# Designing an antibody against an archaeal acylphosphatase

How does an antibody grip a surface where charged and greasy side chains lie side by side? This site on an acylphosphatase from Euryarchaeota spans a helix and neighbouring strands, and covering its hydrophobic groups also takes water away from polar ones.

Target sequence: MKTIEIRISGRVQGVGFRACVRKIATDLGIGGEVMNLPDGKVLITATGEPVVLDKFASMLYGCPRVIIRDLSLQEIPLVRFPEFTIQRGAYQYST

Starting antibody Fv: VH: EVQLVQSGAEVKKPGESLKISCKGSGYDVDSAILGWVRQMPGKGLEWMGIIFLYSGDARYSPSFQGQVTISADKSITTAYLQWSSLKASDTAMYYCARVSLIDPSGFSHWGQGTLVTVSS VL: DIVMTQTPLSSPVTLGQPASISCRSSQSLSPDGNNSYLYWLQQRPGQPPRLLIYEAKKLASGVPDRFSGSGAGTDFTLKISRVEAEDVGVYYCMQFRPMLATFGGGTKVEIK

Computed backbone of the complex, before any changes:
């Protein structure tokens, strides 16, 4: 089990990408979250087995209407998620 | 187990077209990312590009962009490397490899190589 | 672009003696300070490449423990504690970022 952050640039906002990400993650049994960032990127946090996370990341390139220009990955300390959710920008008030 | 089997050796003349293949087995096509590596005679390894078999999306190292075409047929778990017009400098051994973005043991599986000889 | 520089180019070694191969990258391969995204490959004569080491230090499946990797940041080392005849070949370091991978120039290990 690993937790990774994935940051994705390209034509990735306003094209149904977060819904595609959630469907793929849910079908694979991956817990985590996806959100749009203010800079136009998408941030994904996902927890699963490395082989399953590889499948997850590769399947993102098949999302319709999406153009992935760049994808960066970083391992972070393990976080468990009961499911995969879309996070919406309601959370920025404390900083 | 995971296996990558490449098409046989090729002897070609400059200006001819060529398509070589890398057929995978023993893993899920939806997770398959395959890469192509060139090794010129007596030289080191050079990364050419990758393809995501699920989507058919191919990405090239800058020096190979526009020089070759990487494609796939996911129904048979096969990636292709293709030239529209071969040059003598394309003489090399070509390897395919499995690619991993997250799995730390990625790059564990390599094809046997396809020798391409281009000479007048 | 990340440039990978290997030394030495050739490493002739007496059977049973150690060998050490250095790899330097033009940029840090340890972005989180703990994990290093560096691979070591072995290519025996007439054979395709074979994965030896991943994450700079971790042995791939089926690789004997006389092989070890070390280093972080931009400086990495592959060691063979006792060279055997089957270890003859060319060794490559490699970094992989999605869409952009580069190899070192290779180090030939041979028995003298």
């Amino acid at each position: 089990m690993k937790t990774i952050e994935i940051r994705i640039s390209g034509r990735v906002q306003g094209v149904g990408f977060r819904a595609c990400v959630r469907k793929i993650a849910t079908d694979l049994g991956i817990g985590g979250e996806v959100m749009n960032l203010p800079d136009g990127k998408v941030l994904i946090t996902a927890t699963g087995e490395p082989v399953v996370l590889d499948k997850f990341a590769s399947m993102l390139y098949g999302c319709p209407r999406v153009i992935i220009r760049d994808l960066s990955l970083q391992e972070i300390p393990l976080v468990r998620f009961p499911e995969f959710t879309i996070q919406r920008g309601a959370y920025q008030y404390s900083t | 187990e995971v296996q990558l089997v490449q098409s046989g050796a090729e002897v070609k003349k400059p200006g001819e077209s060529l398509k070589i293949s890398c057929k995978g087995s023993g893993y899920d096509v939806d997770s398959a990312i395959l890469g192509w590596v060139r090794q010129m005679p007596g030289k080191g390894l050079e990364w050419m590009g990758i393809i995501f078999l699920y989507s058919g999306d191919a990405r090239y190292s800058p020096s190979f962009q526009g020089q070759v075409t990487i494609s796939a047929d996911k129904s048979i778990t096969t990636a292709y490397l293709q030239w529209s017009s071969l040059k003598a400098s394309d003489t090399a051994m070509y390897y395919c490899a499995r690619v991993s973005l997250i799995d730390p043991s990625g790059f564990s599986h390599w094809g046997q190589g396809t020798l391409v000889t281009v000479s007048s | 672009d990340i440039v990978m520089t290997q030394t030495p180019l050739s490493s002739p070694v007496t059977l049973g003696q150690p060998a050490s191969i250095s790899c330097r990258s033009s940029q840090s391969l340890s972005p989180d300070g703990n994990n290093s995204y560096l691979y070591w490959l072995q290519q025996r004569p007439g054979q395709p490449p074979r994965l030896l080491i991943y994450e700079a230090k971790k042995l791939a499946s089926g690789v004997p423990d006389r092989f070890s990797g070390s280093g972080a940041g931009t400086d990495f080392t592959l060691k063979i504690s006792r060279v055997e005849a089957e270890d003859v070949g060319v060794y490559y370091c490699m970094q992989f970022r999605p869409m952009l991978a580069t190899f070192g120039g290779g180090t030939k290990v041979e028995i003298k």

H: and L: mark the antibody's heavy and light chains, and unprefixed residues belong to the target. Numbering is sequential along each chain. All structures and outcomes are computed rather than measured, with each effect judged by comparing predicted interfaces.

Initially, CDR-H1 meets K55 and S58, CDR-H2 covers S58, M59, Y61 and G62, and CDR-H3 lies around D54. CDR-L3 also touches Y61. Each variant is built from the working design, the best so far, and compared with it.

## H:S31A and H:D57F

What happens when CDR-H1 loses a hydroxyl and CDR-H2 trades an acid for a ring?

Result: The variant is predicted to bind better and becomes the working design. H:A31 keeps the serine's contact with K55, while H:F57 rests against Y61, which the aspartate only grazed. Aromatic packing plausibly outweighs the lost hydrogen bond from H:R59 to the I68 backbone, though neither swap is tested alone.

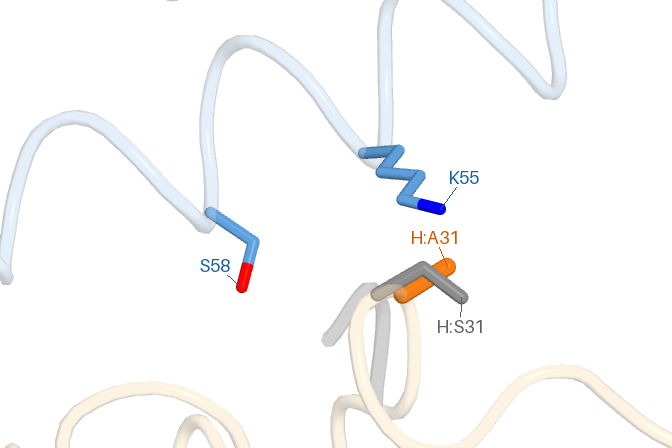
H:S31A near K55 and S58, with the old side chain gray, the new one orange and target residues blue. Here and below, any dashes link polar atoms that lie close in one sampled model; the text follows the consensus of the predictions, so the two can differ.

## H:F57D and H:D103T

What follows from restoring the CDR-H2 acid while removing one from CDR-H3?

Result: Computed binding goes down. H:T103 replaces a repulsion from D54 with a hydrogen bond, which looks favorable, but H:D57 hardly reaches Y61. Losing the ring may cost more than the threonine returns.

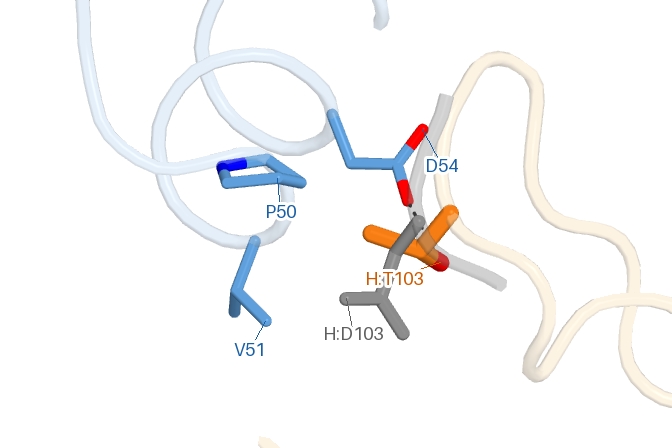
H:D103T beside P50, V51 and D54.

## L:G33F, L:N35W and L:Y37R

How does the design respond to two new rings and an arginine in CDR-L1?

Result: Computed binding goes up, and all three swaps join the working design. L:W35 brushes K2 and E75, where the asparagine had no lasting contact. L:F33 has no steady partner, and L:R37 gives up the tyrosine's hydrogen bond to the L73 backbone. These contacts do not explain the gain.

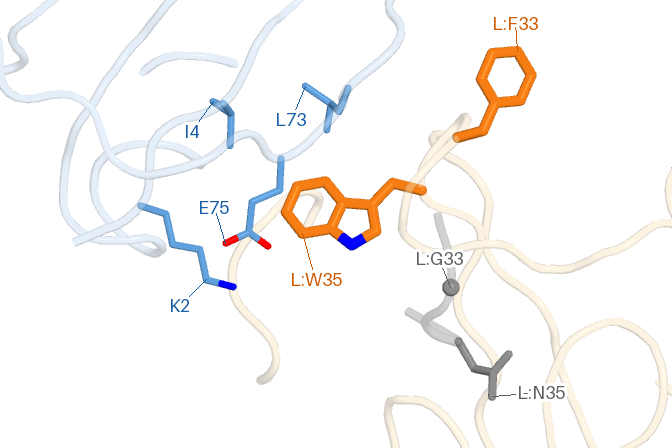
L:G33F and L:N35W near K2, I4, L73 and E75, with the old binder laid onto the new pose.

## H:F57D and H:D103P

What if aspartate returns to CDR-H2 alongside a proline in CDR-H3?

Result: This variant is predicted to bind far worse. The pose shifts, and H:D57 loses touch with Y61. H:P103 meets L73 but, having no backbone NH, cannot donate a hydrogen bond to D54. Both losses probably contribute.

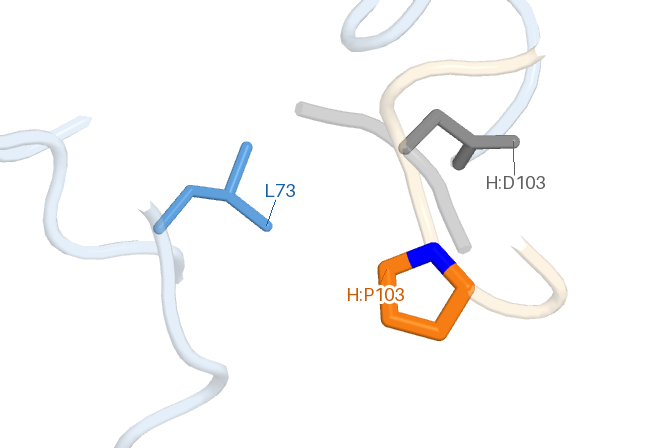
H:D103P near L73, with the old binder laid onto the new pose.

## H:F52Y and H:R59K

What do two conservative swaps in CDR-H2 do?

Result: Computed binding falls sharply. H:Y52 still lies against S58 and Y61, but H:K59 loses the arginine's hydrogen bond to the R69 backbone. Lysine's shorter reach may be responsible, or the added hydroxyl may be costly to bury.

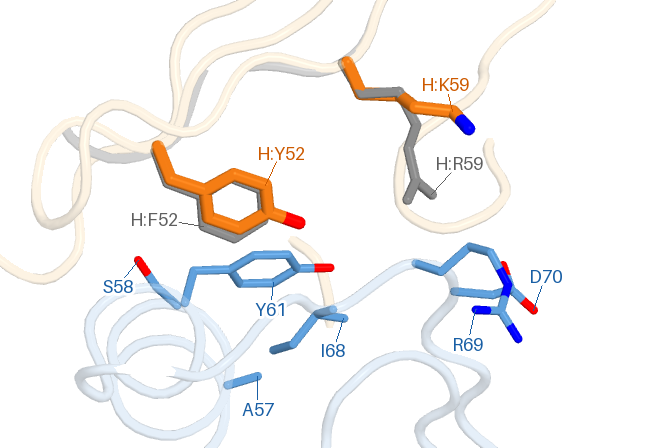
H:F52Y and H:R59K with S58, Y61, I68 and R69.

## H:S100Q, H:I102V and L:A60F

What comes of lengthening one CDR-H3 side chain, trimming another and adding a ring to CDR-L2?

Result: Predicted binding is about the same, so the working design stays. H:V102 gives up I4, P50 and L73 but keeps L53, D54 and its backbone hydrogen bond. H:Q100 only skims D54, as the serine did, and L:F60 finds no steady partner. A new salt bridge between H:D30 and K55 may offset the lost packing.

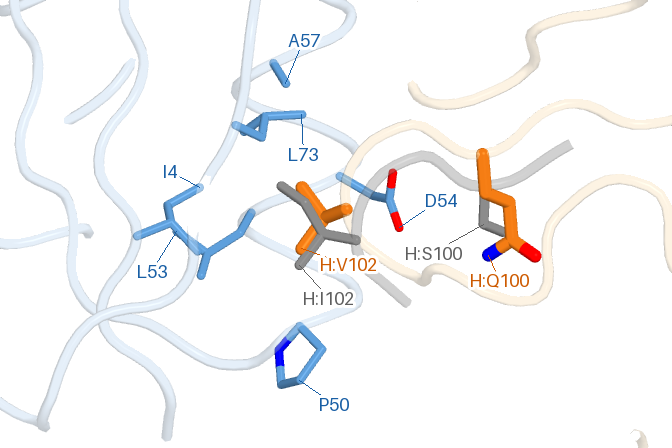
H:I102V and H:S100Q near I4, P50, L53, D54 and L73.

## H:I102R and L:D32T

How does arginine in CDR-H3 fare with threonine in CDR-L1?

Result: The variant is predicted to bind far worse, and its placement is too uncertain to read contacts from. L:D32 only grazed Q74, whereas H:I102 sat among I4, P50, L53 and L73. Putting a long, charged side chain in that greasy patch is the likelier cause.

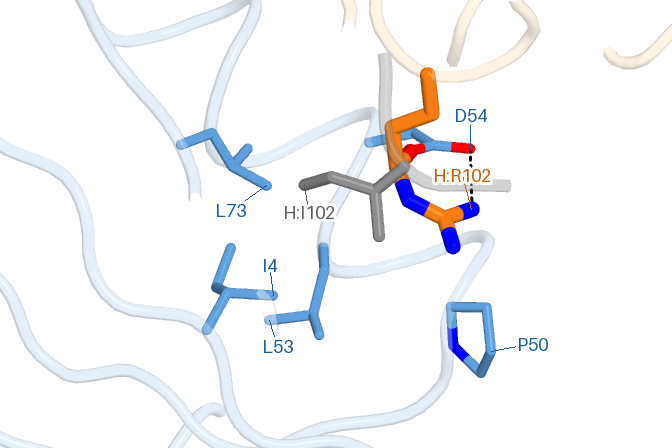
H:I102R with I4, P50, L53, D54 and L73.

## H:D30N, H:Y54L and L:N34S

What is the effect of an amide in CDR-H1, leucine in CDR-H2 and serine in CDR-L1?

Result: Computed binding goes down. H:N30 remains marginal, H:L54 keeps the tyrosine's contact with M59, and L:S34 gains a hydrogen bond to E75. The contacts leave the decline unexplained, although losing a ring or a negative charge near K55 could matter.

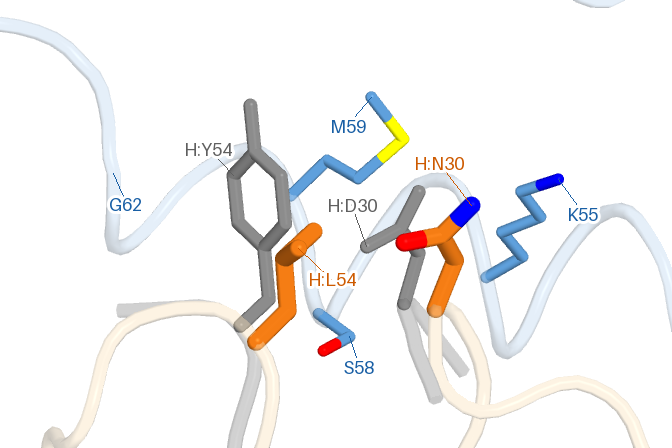
H:Y54L and H:D30N near K55, S58, M59 and G62.

## H:F52L and H:S55A

What happens when CDR-H2 sheds a ring and a hydroxyl?

Result: The pair is predicted to bind worse. H:L52 still meets S58 and Y61, and H:A55 still meets Y61. With the partners unchanged, one possibility is that leucine fits them less closely than a flat ring does.

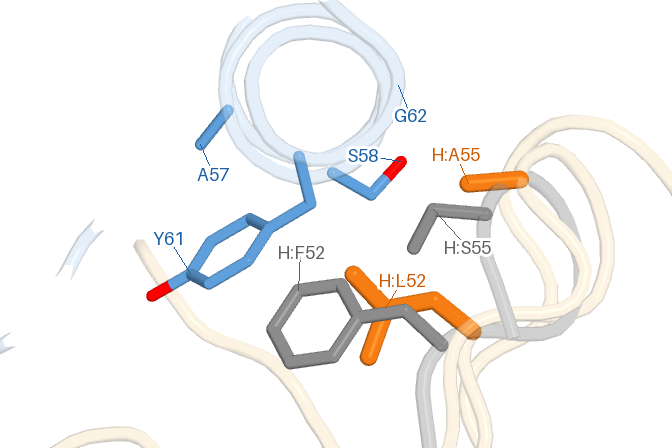
H:F52L and H:S55A beside A57, S58, Y61 and G62.

## H:D28Y, H:Y54A and L:D32N

What if CDR-H1 gains a tyrosine, CDR-H2 loses one, and a CDR-L1 acid becomes an amide?

Result: Computed binding drops steeply. H:Y28 touches V51 in place of the salt bridge to K55, and H:A54 scarcely reaches M59. L:N32 stays at the fringe of Q74. Although H:D30 now pairs with K55, H:D103 loses its backbone bond to D54, so several losses may add up.

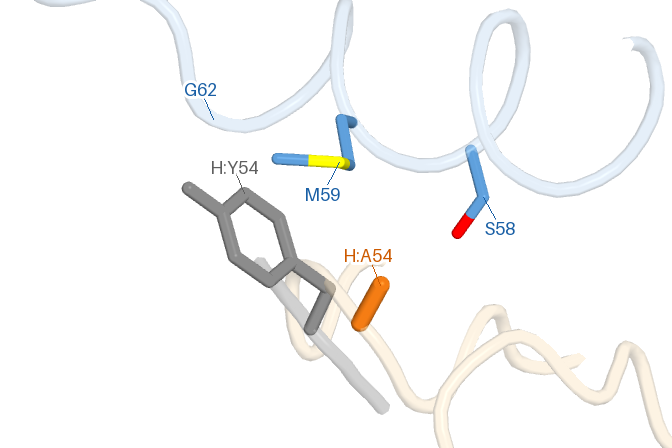
H:Y54A near S58, M59 and G62.

## H:F57D, H:I102V and L:W35N

How does valine in CDR-H3 combine with two returns to the starting sequence?

Result: The combination is predicted to bind far worse. H:D57 has little contact with Y61, H:V102 loses P50 and L73, and L:N35 bonds to the L73 backbone. Since valine was tolerated in other company, suspicion falls on removing the aromatic side chains.

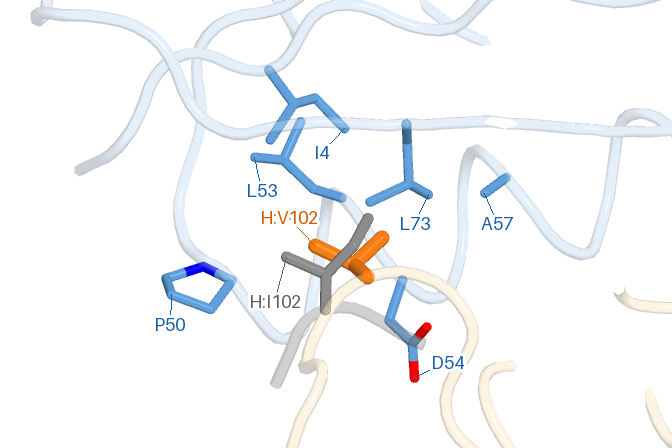
H:I102V among I4, P50, L53, D54 and L73.

## H:D30I, H:S100K and H:I102N

What follows when CDR-H1 becomes greasier and CDR-H3 more polar?

Result: Computed binding goes down by a large margin, and the pose moves. H:I30 settles against K55 and M59, while H:K100 only skims D54. H:N102 adds hydrogen bonds but leaves I4 and L73, and H:R59 and H:D103 lose their backbone interactions. The new polar contacts appear a poor exchange.

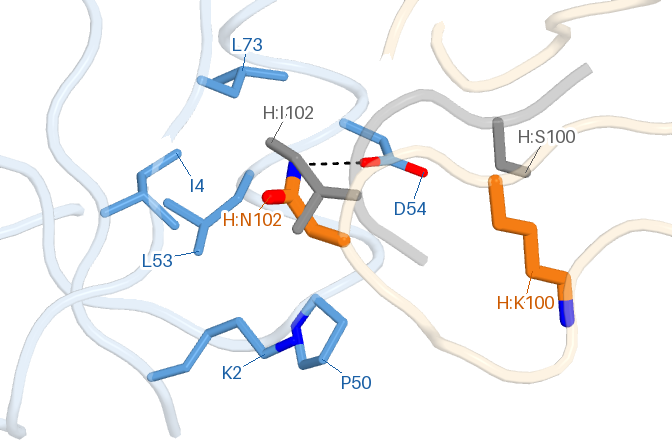
H:I102N and H:S100K with K2, I4, L53, D54 and L73.

## H:F57L, H:I102F and L:W35F

What happens when three hydrophobic side chains change size and shape?

Result: This variant is predicted to bind far worse. H:L57 retains Y61, H:F102 adds A57 to the isoleucine's partners, and L:F35 lies against L73 and E75. However, H:I33 leaves S58, and the bonds from H:R59 to R69 and H:D103 to D54 disappear. The bulkier CDR-H3 residue may unsettle the wider fit.

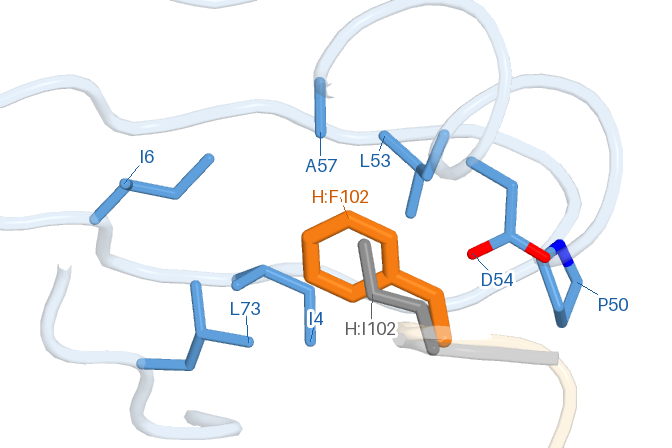
H:I102F among I4, I6, L53, A57 and L73.

## H:A31Y, H:Y54F and H:L101H

How does a new aromatic residue in each heavy-chain CDR affect the design?

Result: Computed binding falls heavily, and no reliable pose emerges. In the working design, H:A31 touches K55, H:Y54 touches M59, and the H:L101 backbone bonds to D54. Crowding by H:Y31 or H:H101 is conceivable, but the cause is unresolved.

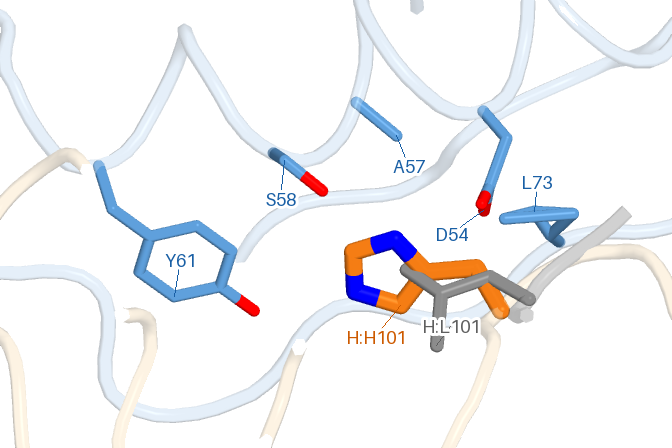
H:L101H near D54, A57, S58, Y61 and L73.

## H:A31R, H:S55K and H:D103P

What do positive charges in CDR-H1 and CDR-H2 do together with proline in CDR-H3?

Result: The variant is predicted to bind far worse and cannot be placed with confidence. Arginine may repel K55, lysine may crowd Y61 where the serine fitted, and proline lacks the NH for the backbone bond to D54.

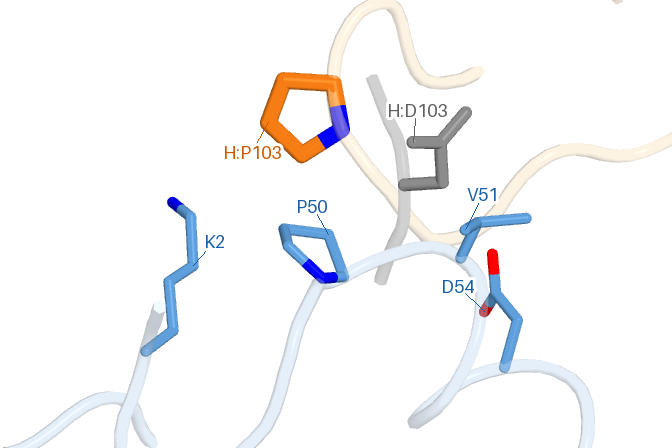
H:D103P near K2, P50, V51 and D54, with the variant laid onto the earlier design's pose.

## The final design

The best design carries H:S31A, H:D57F, L:G33F, L:N35W and L:Y37R. It is predicted to bind far better than the start, with a confidently modelled interface.

Final sequence: VH: EVQLVQSGAEVKKPGESLKISCKGSGYDVDAAILGWVRQMPGKGLEWMGIIFLYSGFARYSPSFQGQVTISADKSITTAYLQWSSLKASDTAMYYCARVSLIDPSGFSHWGQGTLVTVSS VL: DIVMTQTPLSSPVTLGQPASISCRSSQSLSPDFNWSRLYWLQQRPGQPPRLLIYEAKKLASGVPDRFSGSGAGTDFTLKISRVEAEDVGVYYCMQFRPMLATFGGGTKVEIK

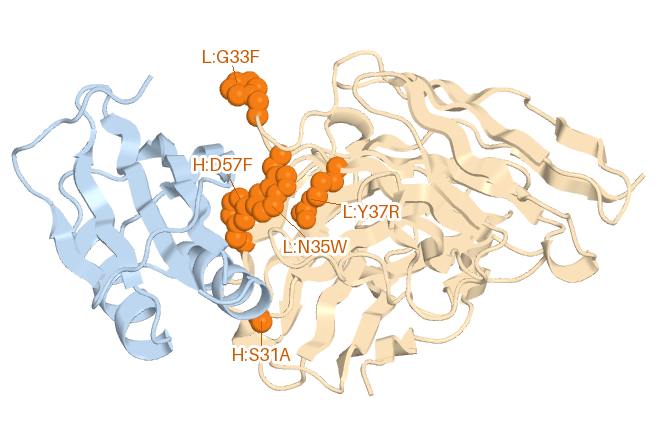
The final complex, with the target pale blue, the binder pale orange and side chains that differ from the start as orange spheres.

## What this target wants

The predictions favor an interface carried mainly by the heavy chain, though every preference is inferred from swaps made in groups.

In CDR-H3, they favor a medium, branched hydrophobe such as H:I102 against I4, P50, L53 and L73, with valine tolerated in one setting. Charged, polar and aromatic replacements all occur in much poorer variants. The backbones of H:L101, H:I102 and H:D103 hydrogen-bond to D54, which argues against proline here.

In CDR-H2, they favor rings at H:F52 and H:F57 around Y61, a small H:S55 beside them, H:Y54 against M59, and H:R59 reaching the R69 backbone. Even conservative swaps deserve caution in this loop.

Near K55, they favor an acid at H:D28 and a small residue at H:A31, avoiding bulk or positive charge. In CDR-L1, they favor L:F33, L:W35 and L:R37 as a set, for reasons the contacts do not reveal.